# Substitutions in a minibinder against ribosomal RNA large subunit methyltransferase H

The surface this binder covers runs from a positively charged loop, along a helix of mixed polar and nonpolar character, to the start of another helix. It belongs to ribosomal RNA large subunit methyltransferase H from Alphaproteobacteria, and the 92-residue minibinder meets it with its first two helices.

Target sequence: MQITVAAVGRMKSSPAAQQWQDYAKRLTWPISLKEVEMRKKLPEAQMVLGEAELLSAAVPVDALLIALDPVGKSLSSEAFAAQMQRWMSDGQSQFAFVIGGAGGLAAGLVARARFKLSLSEMTWPHMLARVMLIEQLYRAQCILTKHPYHR

Starting binder: NYSIEELQEVLQELYSRLVELFEAGDPDAMRQFGAAEEIDVLIEEGDEEAIRLFSRAVRRVRGLSPREAADILAELAVEIMREIRRHRHHHH

Predicted structure:
Amino acid sequence: MQITVAAVGRMKSSPAAQQWQDYAKRLTWPISLKEVEMRKKLPEAQMVLGEAELLSAAVPVDALLIALDPVGKSLSSEAFAAQMQRWMSDGQSQFAFVIGGAGGLAAGLVARARFKLSLSEMTWPHMLARVMLIEQLYRAQCILTKHPYHR
Amino acid sequence: NYSIEELQEVLQELYSRLVELFEAGDPDAMRQFGAAEEIDVLIEEGDEEAIRLFSRAVRRVRGLSPREAADILAELAVEIMREIRRHRHHHH
């Protein structure tokens, strides 16, 4: 079982980085964060396309690809845990979540994803999205193991 | 040889065309964009091999319409980056 989170933008030593590390330490599922960033400053449409190439290169080619997309499918924490369990039970061992930058994910990358996940219909800063994701991954683990973190 | 500024102007036209191709569903556009961006970074840093190879490519498309030139340069960008990576892999 291995999870890759590929995300545009570097947290560095921000509070978001501390929260990521705290949840990563509690997760028993192996997880890695691949931060990508365009080296050139280009107009938004070009940035979005370049970021999609970087995100695609950062994930394992055989991983089940999940795109974080505001218009994707919203799941309860219990439904998300159940979906993760179904994929694992079907033999899926590598997962990749991709999170776009300020301009969002390129439509072509979203179209390639096996699943489009929405963490909320509300708009969130992209830096917070990865923290929300790892918190929900930890919560999903707790649901599946009946840990009291999730009531 | 072309100046860094002239090559960067060509790259800006190439980026614009690659966004158009990507939006039209071209399966190679994302990879070609990545190669073009890598070349752009190397040229900005003054990398002599990248400047030489991309100048040669620009010269080969001289006289073509901007659209035809960009389409050919998109393919050549991938080849140029393969050549640069292969060359540097063998120089360690």
């Amino acid at each position: 079982m291995q999870i890759t989170v590929a995300a545009v933008g570097r947290m560095k030593s921000s509070p978001a980085a501390q929260q990521w590390q705290d949840y990563a330490k509690r997760l028993t599922w192996p997880i890695s964060l691949k931060e990508v960033e365009m080296r050139k400053k280009l107009p938004e449409a070009q940035m979005v396309l370049g970021e999609a190439e970087l995100l695609s290169a950062a994930v394992p080619v055989d991983a089940l690809l999940i795109a974080l997309d505001p218009v994707g499918k919203s799941l309860s924490s219990e439904a998300f845990a159940a979906q993760m369990q179904r994929w694992m039970s079907d033999g899926q061992s590598q997962f990749a979540f991709v999170i776009g930058g300020a301009g969002g994910l390129a439509a072509g990358l979203v179209a390639r994803a096996r699943f489009k996940l929405s963490l909320s219909e509300m708009t969130w800063p992209h830096m917070l999205a990865r923290v929300m994701l790892i918190e929900q991954l930890y919560r999903a683990q707790c649901i599946l193991t009946k840990h009291p973190y999730h009531r | 040889n072309y100046s860094i500024e002239e090559l960067q102007e060509v790259l800006q036209e190439l980026y614009s065309r690659l966004v158009e191709l990507f939006e039209a569903g071209d399966p190679d556009a994302m990879r070609q964009f990545g190669a073009a961006e890598e070349i752009d970074v190397l040229i900005e840093e003054g990398d002599e091999e990248a400047i030489r190879l991309f100048s040669r490519a620009v010269r080969r498309v001289r006289g073509l319409s901007p659209r035809e030139a960009a389409d050919i340069l998109a393919e050549l960008a991938v080849e140029i980056m393969r050549e640069i990576r292969r060359h540097r892999h063998h120089h360690h």

Every structure and binding effect described here is predicted by computation, not measured. Each round alters the working design, the best so far, and is compared with it.

## Round 1: D40L

What happens when leucine replaces Asp40 in the binder's second helix?

The modelled interaction gets weaker. Asp40 lies against target Lys40 and forms a salt bridge, which leucine cannot do. The variant has no reliable pose, so the lost charge pair is only a likely cause.

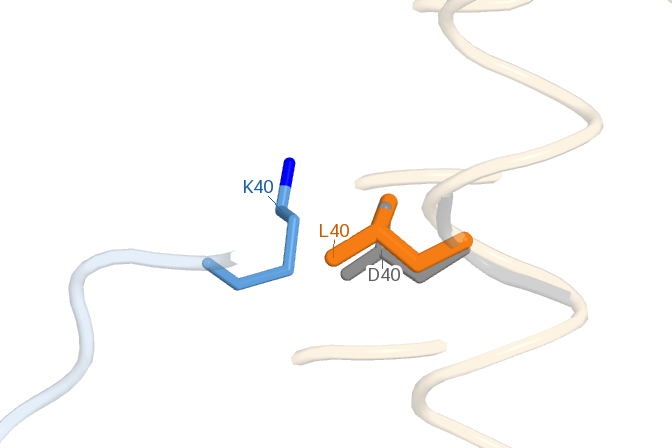
D40L laid onto the earlier design's pose, with the old side chain gray, the new one orange and target Lys40 blue. These views use one predicted model apiece and draw its polar contacts as dashes; a bond that most other predictions lack is treated as absent in the text.

## Round 2: V41E

How does glutamate fare in place of the binder's neighbouring Val41?

The modelled interface deteriorates sharply. Val41 rests against target Arg39 and Lys40, while the variant cannot be placed confidently. Although both target residues are positive, their long hydrocarbon stems may prefer a nonpolar neighbour here.

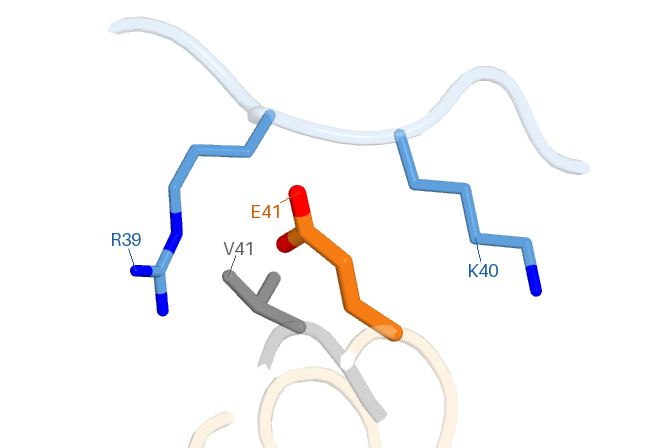
V41E beside target Arg39 and Lys40.

## Round 3: Q8L

What follows from changing Gln8, in the binder's first helix, to leucine?

A weaker modelled interaction results, so the starting design stays. Gln8 only grazes target Lys40 and the variant's pose is uncertain, leaving the loss unexplained by contacts.

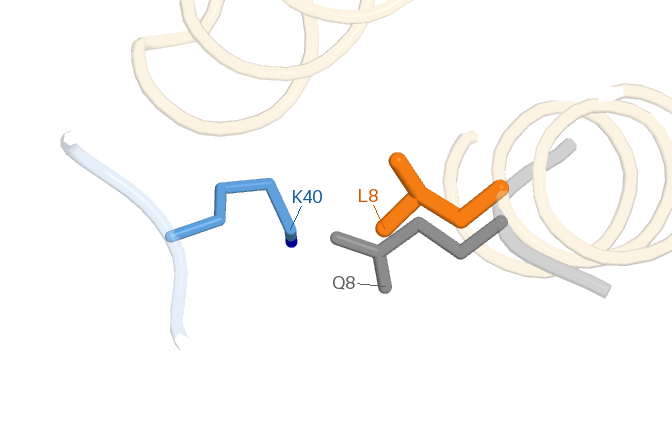
Q8L with target Lys40.

## Round 4: F22D

What if Phe22, on the same binder helix, becomes aspartate?

The modelled interaction gets much stronger, and F22D joins the working design. Phe22 lies against target Leu49, Ala106 and Gly108. Asp22 keeps the Leu49 contact and hydrogen-bonds to the backbone of target Ala107 and Gly108, while binder Met30 gains contact with target Leu109. Backbone NH groups at the start of a helix lack their usual partners, so the carboxylate probably serves as a cap.

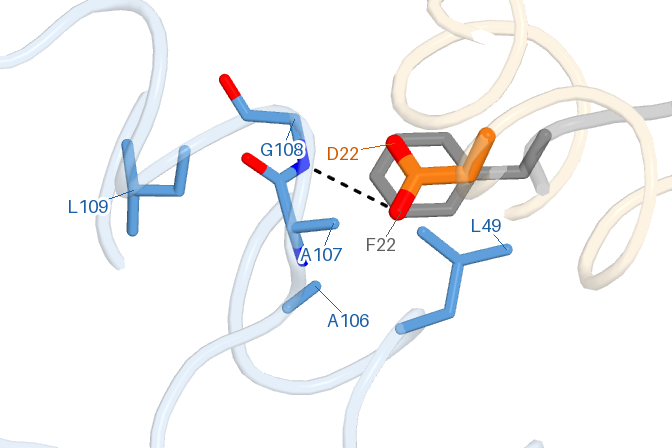
F22D with target Leu49 and Ala106 through Leu109.

## Round 5: D40Y

How does tyrosine compare with aspartate at binder position 40?

The modelled interface deteriorates. Tyr40 still touches target Lys40 but forms no salt bridge, and binder Glu37 loses contact with target Met38. Together with D40L, this suggests that charge matters more here than bulk.

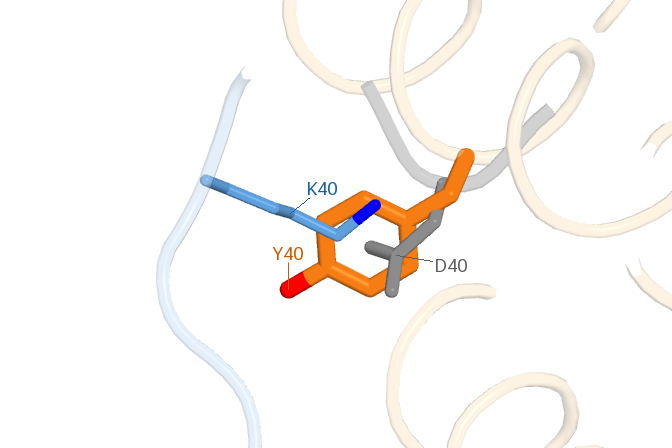
D40Y beside target Lys40.

## Round 6: L18I and F33L

What comes of pairing isoleucine at binder position 18 with leucine at 33?

The modelled interaction becomes far weaker, with no dependable pose. Phe33, on the second helix, spans target Leu42, Gln46, Leu49 and Gly50, whereas Leu18, on the first, only brushes Leu49. Losing the broad ring is the likelier cause, though neither substitution is tested alone.

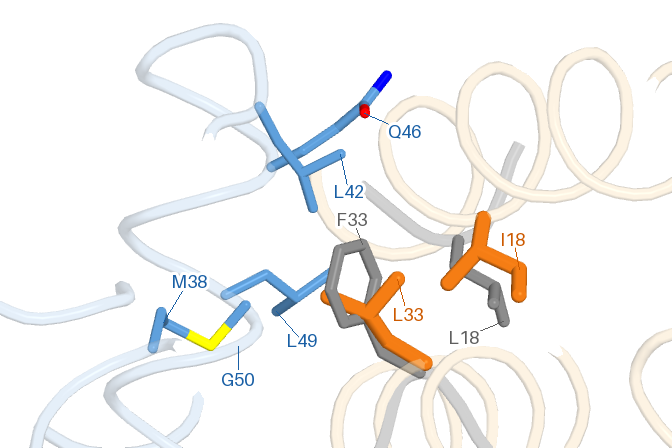
F33L and L18I with target Met38, Leu42, Gln46, Leu49 and Gly50.

## Round 7: M30I and V41I

What does isoleucine do at both 30 and 41 in the binder's second helix?

The modelled interface improves, and both substitutions are carried forward. Like Met30, Ile30 touches target Leu49, Ala52, Glu53 and Leu109, but it trades Arg112 for Gly108. Ile41 retains valine's contacts with target Arg39 and Lys40. A less flexible side chain at 30 or extra nonpolar surface at 41 could be responsible.

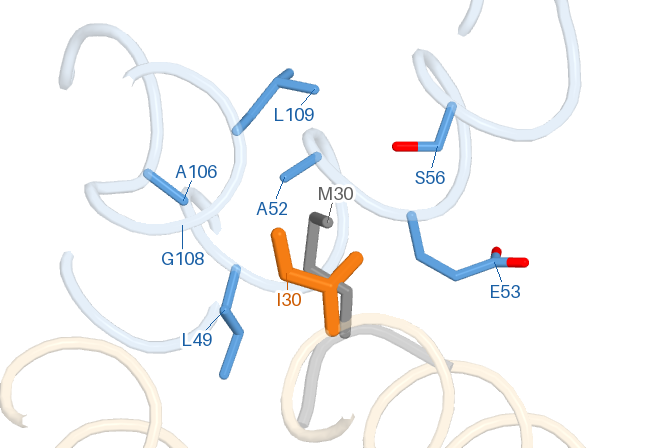
M30I with target residues including Leu49, Ala52, Glu53, Gly108 and Leu109.

## Round 8: Y15F and E37V

What happens when binder Tyr15 loses its hydroxyl and Glu37 becomes valine?

The modelled interaction gets stronger, and the working design takes both. Phe15 preserves the ring's contacts with target Leu42 and Gln46. Val37 keeps glutamate's contact with target Met38, but both it and binder Ile41 lose touch with target Lys40. A better nonpolar match to leucine and methionine may explain the gain, which belongs to the pair.

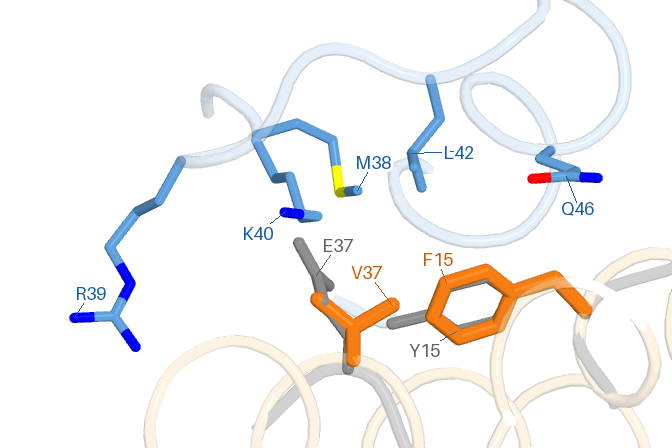
Y15F and E37V with target Met38, Arg39, Lys40, Leu42 and Gln46.

## Round 9: A29K and F33W

How does the binder respond to lysine at 29 and tryptophan at 33?

Its modelled interface deteriorates badly, and no trustworthy pose emerges. Ala29 scarcely reaches target Leu49, while Phe33 fits against the target helix at Gly50. Tryptophan may be too large for that space, although the lysine could also contribute.

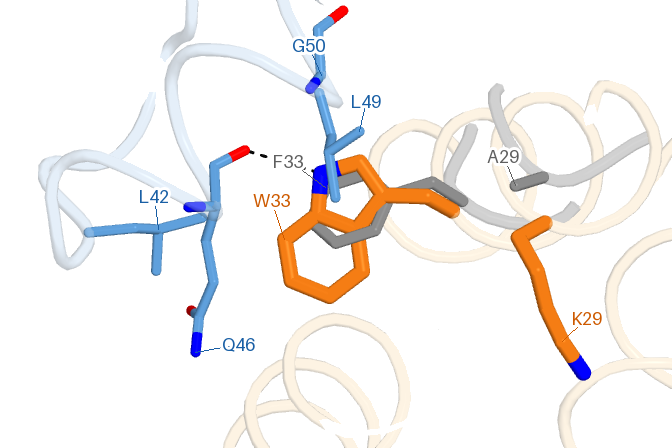
F33W and A29K with target Leu42, Gln46, Leu49 and Gly50.

## Round 10: S16D

What changes if Ser16, in the binder's first helix, becomes aspartate?

The modelled interaction stays about the same, and Ser16 is retained. Either side chain hydrogen-bonds to target Gln46, so the charge seems to add little. Binder Ile41 regains contact with target Lys40 without evident benefit.

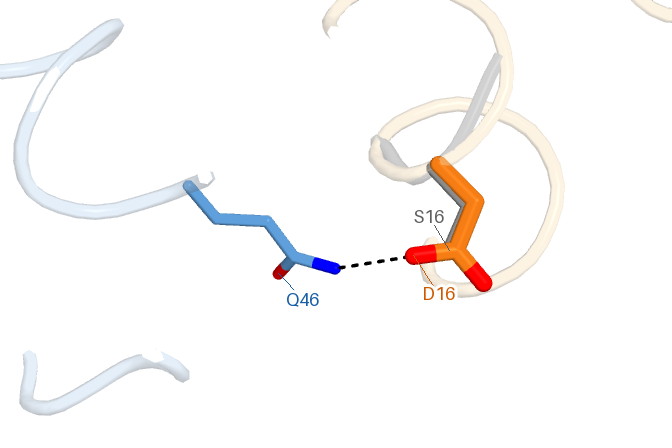
S16D beside target Gln46.

## Round 11: I30W and I41L

What if the binder carries tryptophan at 30 and leucine at 41?

The result is a much weaker modelled interaction. Trp30 adds target Ser56 and Arg112 but loses Leu109, and binder Asp22 loses its hydrogen bond to target Ala107. Leu41 touches target Arg39, as Ile41 does. The bulky ring may disturb the nearby helix cap, but its effect is not isolated.

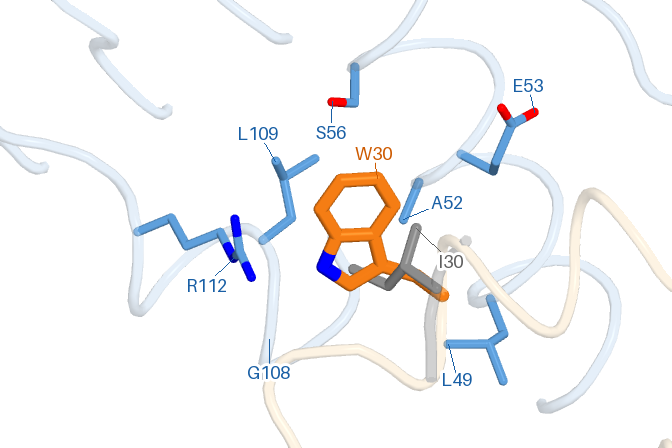
I30W with target Leu49, Ala52, Glu53, Ser56, Gly108, Leu109 and Arg112.

## Round 12: I30F and I41E

How do phenylalanine and glutamate fare at those same binder positions?

The modelled interface deteriorates greatly. Phe30 keeps isoleucine's partners and adds target Ser56 and Arg112, and Glu41 forms a salt bridge with target Arg39. However, binder Phe15 no longer rests against target Leu42, nor binder Asp40 against target Lys40. The new contacts may cost fit elsewhere, and round 2 already casts suspicion on glutamate at 41.

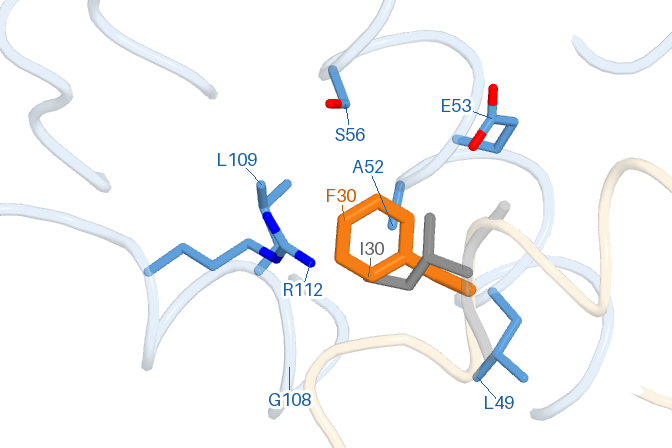
I30F with target Leu49, Ala52, Glu53, Ser56, Gly108, Leu109 and Arg112.

## Round 13: F15R

What is the effect of arginine in place of binder Phe15?

The modelled interface is essentially unchanged, so Phe15 stays. Arg15 keeps the contacts with target Leu42 and Gln46 and adds a hydrogen bond to Gln46. Its long stem plausibly stands in for the ring, while the new bond may merely replace one to water.

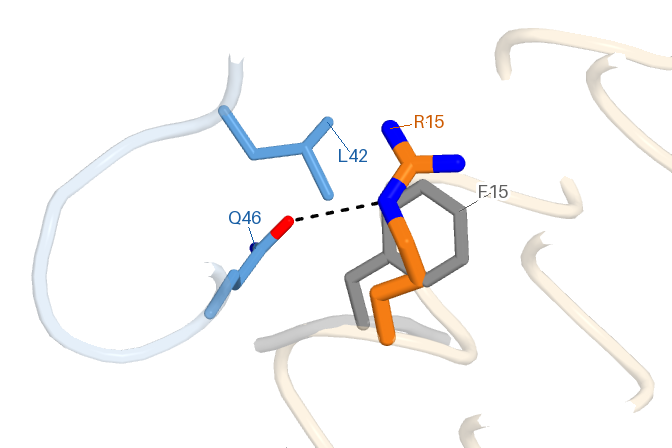
F15R with target Leu42 and Gln46.

## Round 14: F33Y and D40E

What happens when binder Phe33 gains a hydroxyl and Asp40 lengthens to glutamate?

The modelled interaction gets far weaker, and the variant's placement is uncertain. The hydroxyl might be buried without a partner near target Gly50, or the longer acid might meet target Lys40 poorly. This round cannot separate the two.

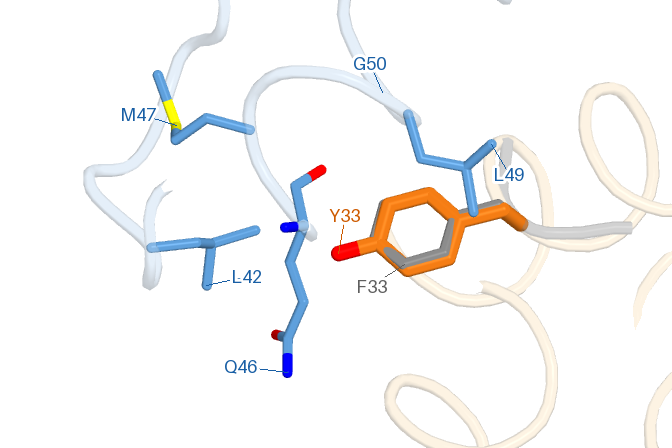
F33Y with target Leu42, Gln46, Met47, Leu49 and Gly50.

## Round 15: F15I and V19M

How do isoleucine at 15 and methionine at 19 serve in the binder's first helix?

With this pair, the modelled interface deteriorates severely. Met19 keeps valine's contacts with target Ala45 and Gln46, but Ile15 loses Leu42 and touches only Gln46. Binder Asp22, Phe33 and Val37 also lose their links to target Ala107, Leu42 and Met38, respectively. Such scattered losses suggest that one or both substitutions shift the whole binder.

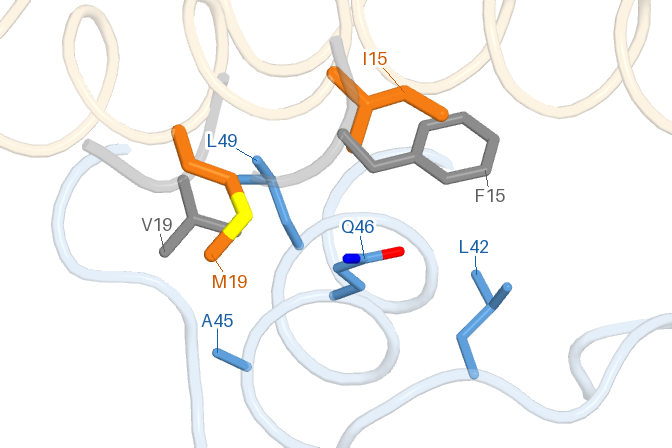
V19M and F15I with target Leu42, Ala45, Gln46 and Leu49.

## Round 16: F33Q and E44M

What do glutamine at binder position 33 and methionine at 44 bring?

They make the modelled interaction much weaker, with no reliable pose. The pair removes both the ring against the target helix and Glu44's salt bridge to target Lys40. Either loss could matter.

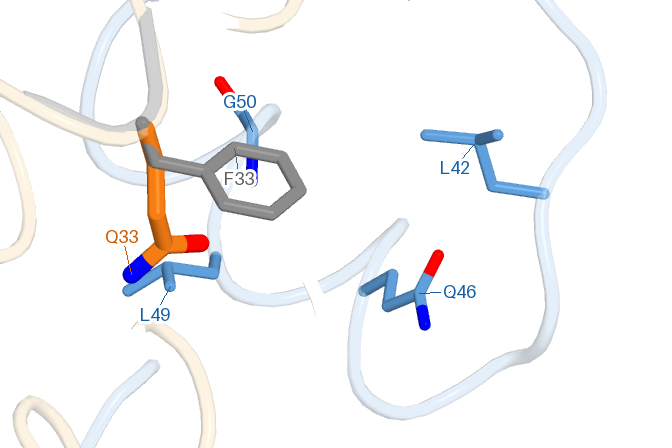
F33Q laid onto the earlier design's pose, with target Leu42, Gln46, Leu49 and Gly50.

## The resulting design

The best design overall comes from round 8 and carries Y15F, F22D, M30I, E37V and V41I. Its interface is confidently predicted, and its modelled interaction is far stronger than the starting binder's.

Final binder: NYSIEELQEVLQELFSRLVELDEAGDPDAIRQFGAAVEIDILIEEGDEEAIRLFSRAVRRVRGLSPREAADILAELAVEIMREIRRHRHHHH

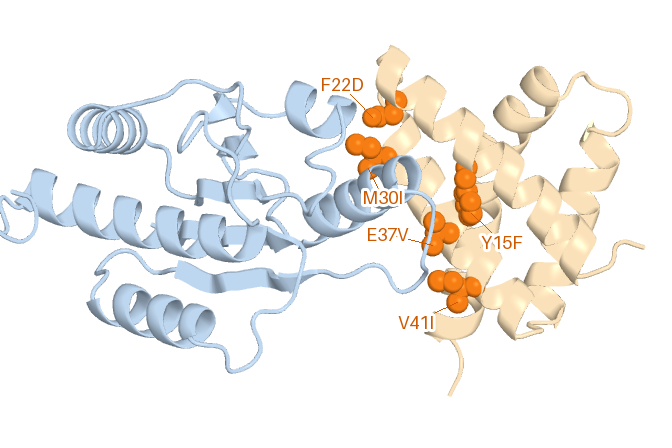
The final complex, with the target pale blue, the binder pale orange and side chains that differ from the start as orange spheres.

## What this target wants from a binder

The predictions most clearly favor aspartate at binder position 22, bonded to the backbone of target Ala107 and Gly108. Along the helix bearing target Leu49, they favor binder Phe33 and a moderate aliphatic side chain such as Ile30. Every variant that replaces Phe33 or puts a ring at 30 fares far worse, though each includes a second substitution.

Around target Gln46, they favor binder Val19, a hydrogen-bonding serine or aspartate at 16, and a side chain at 15 that reaches target Leu42, such as phenylalanine or arginine.

At the charged loop, they favor binder Asp40 and Glu44 paired with target Lys40, and nonpolar binder Val37 and Ile41 against target Met38 and Arg39. They argue against replacing Asp40 with a bulky neutral residue, and against glutamate at 41, even when it forms a salt bridge.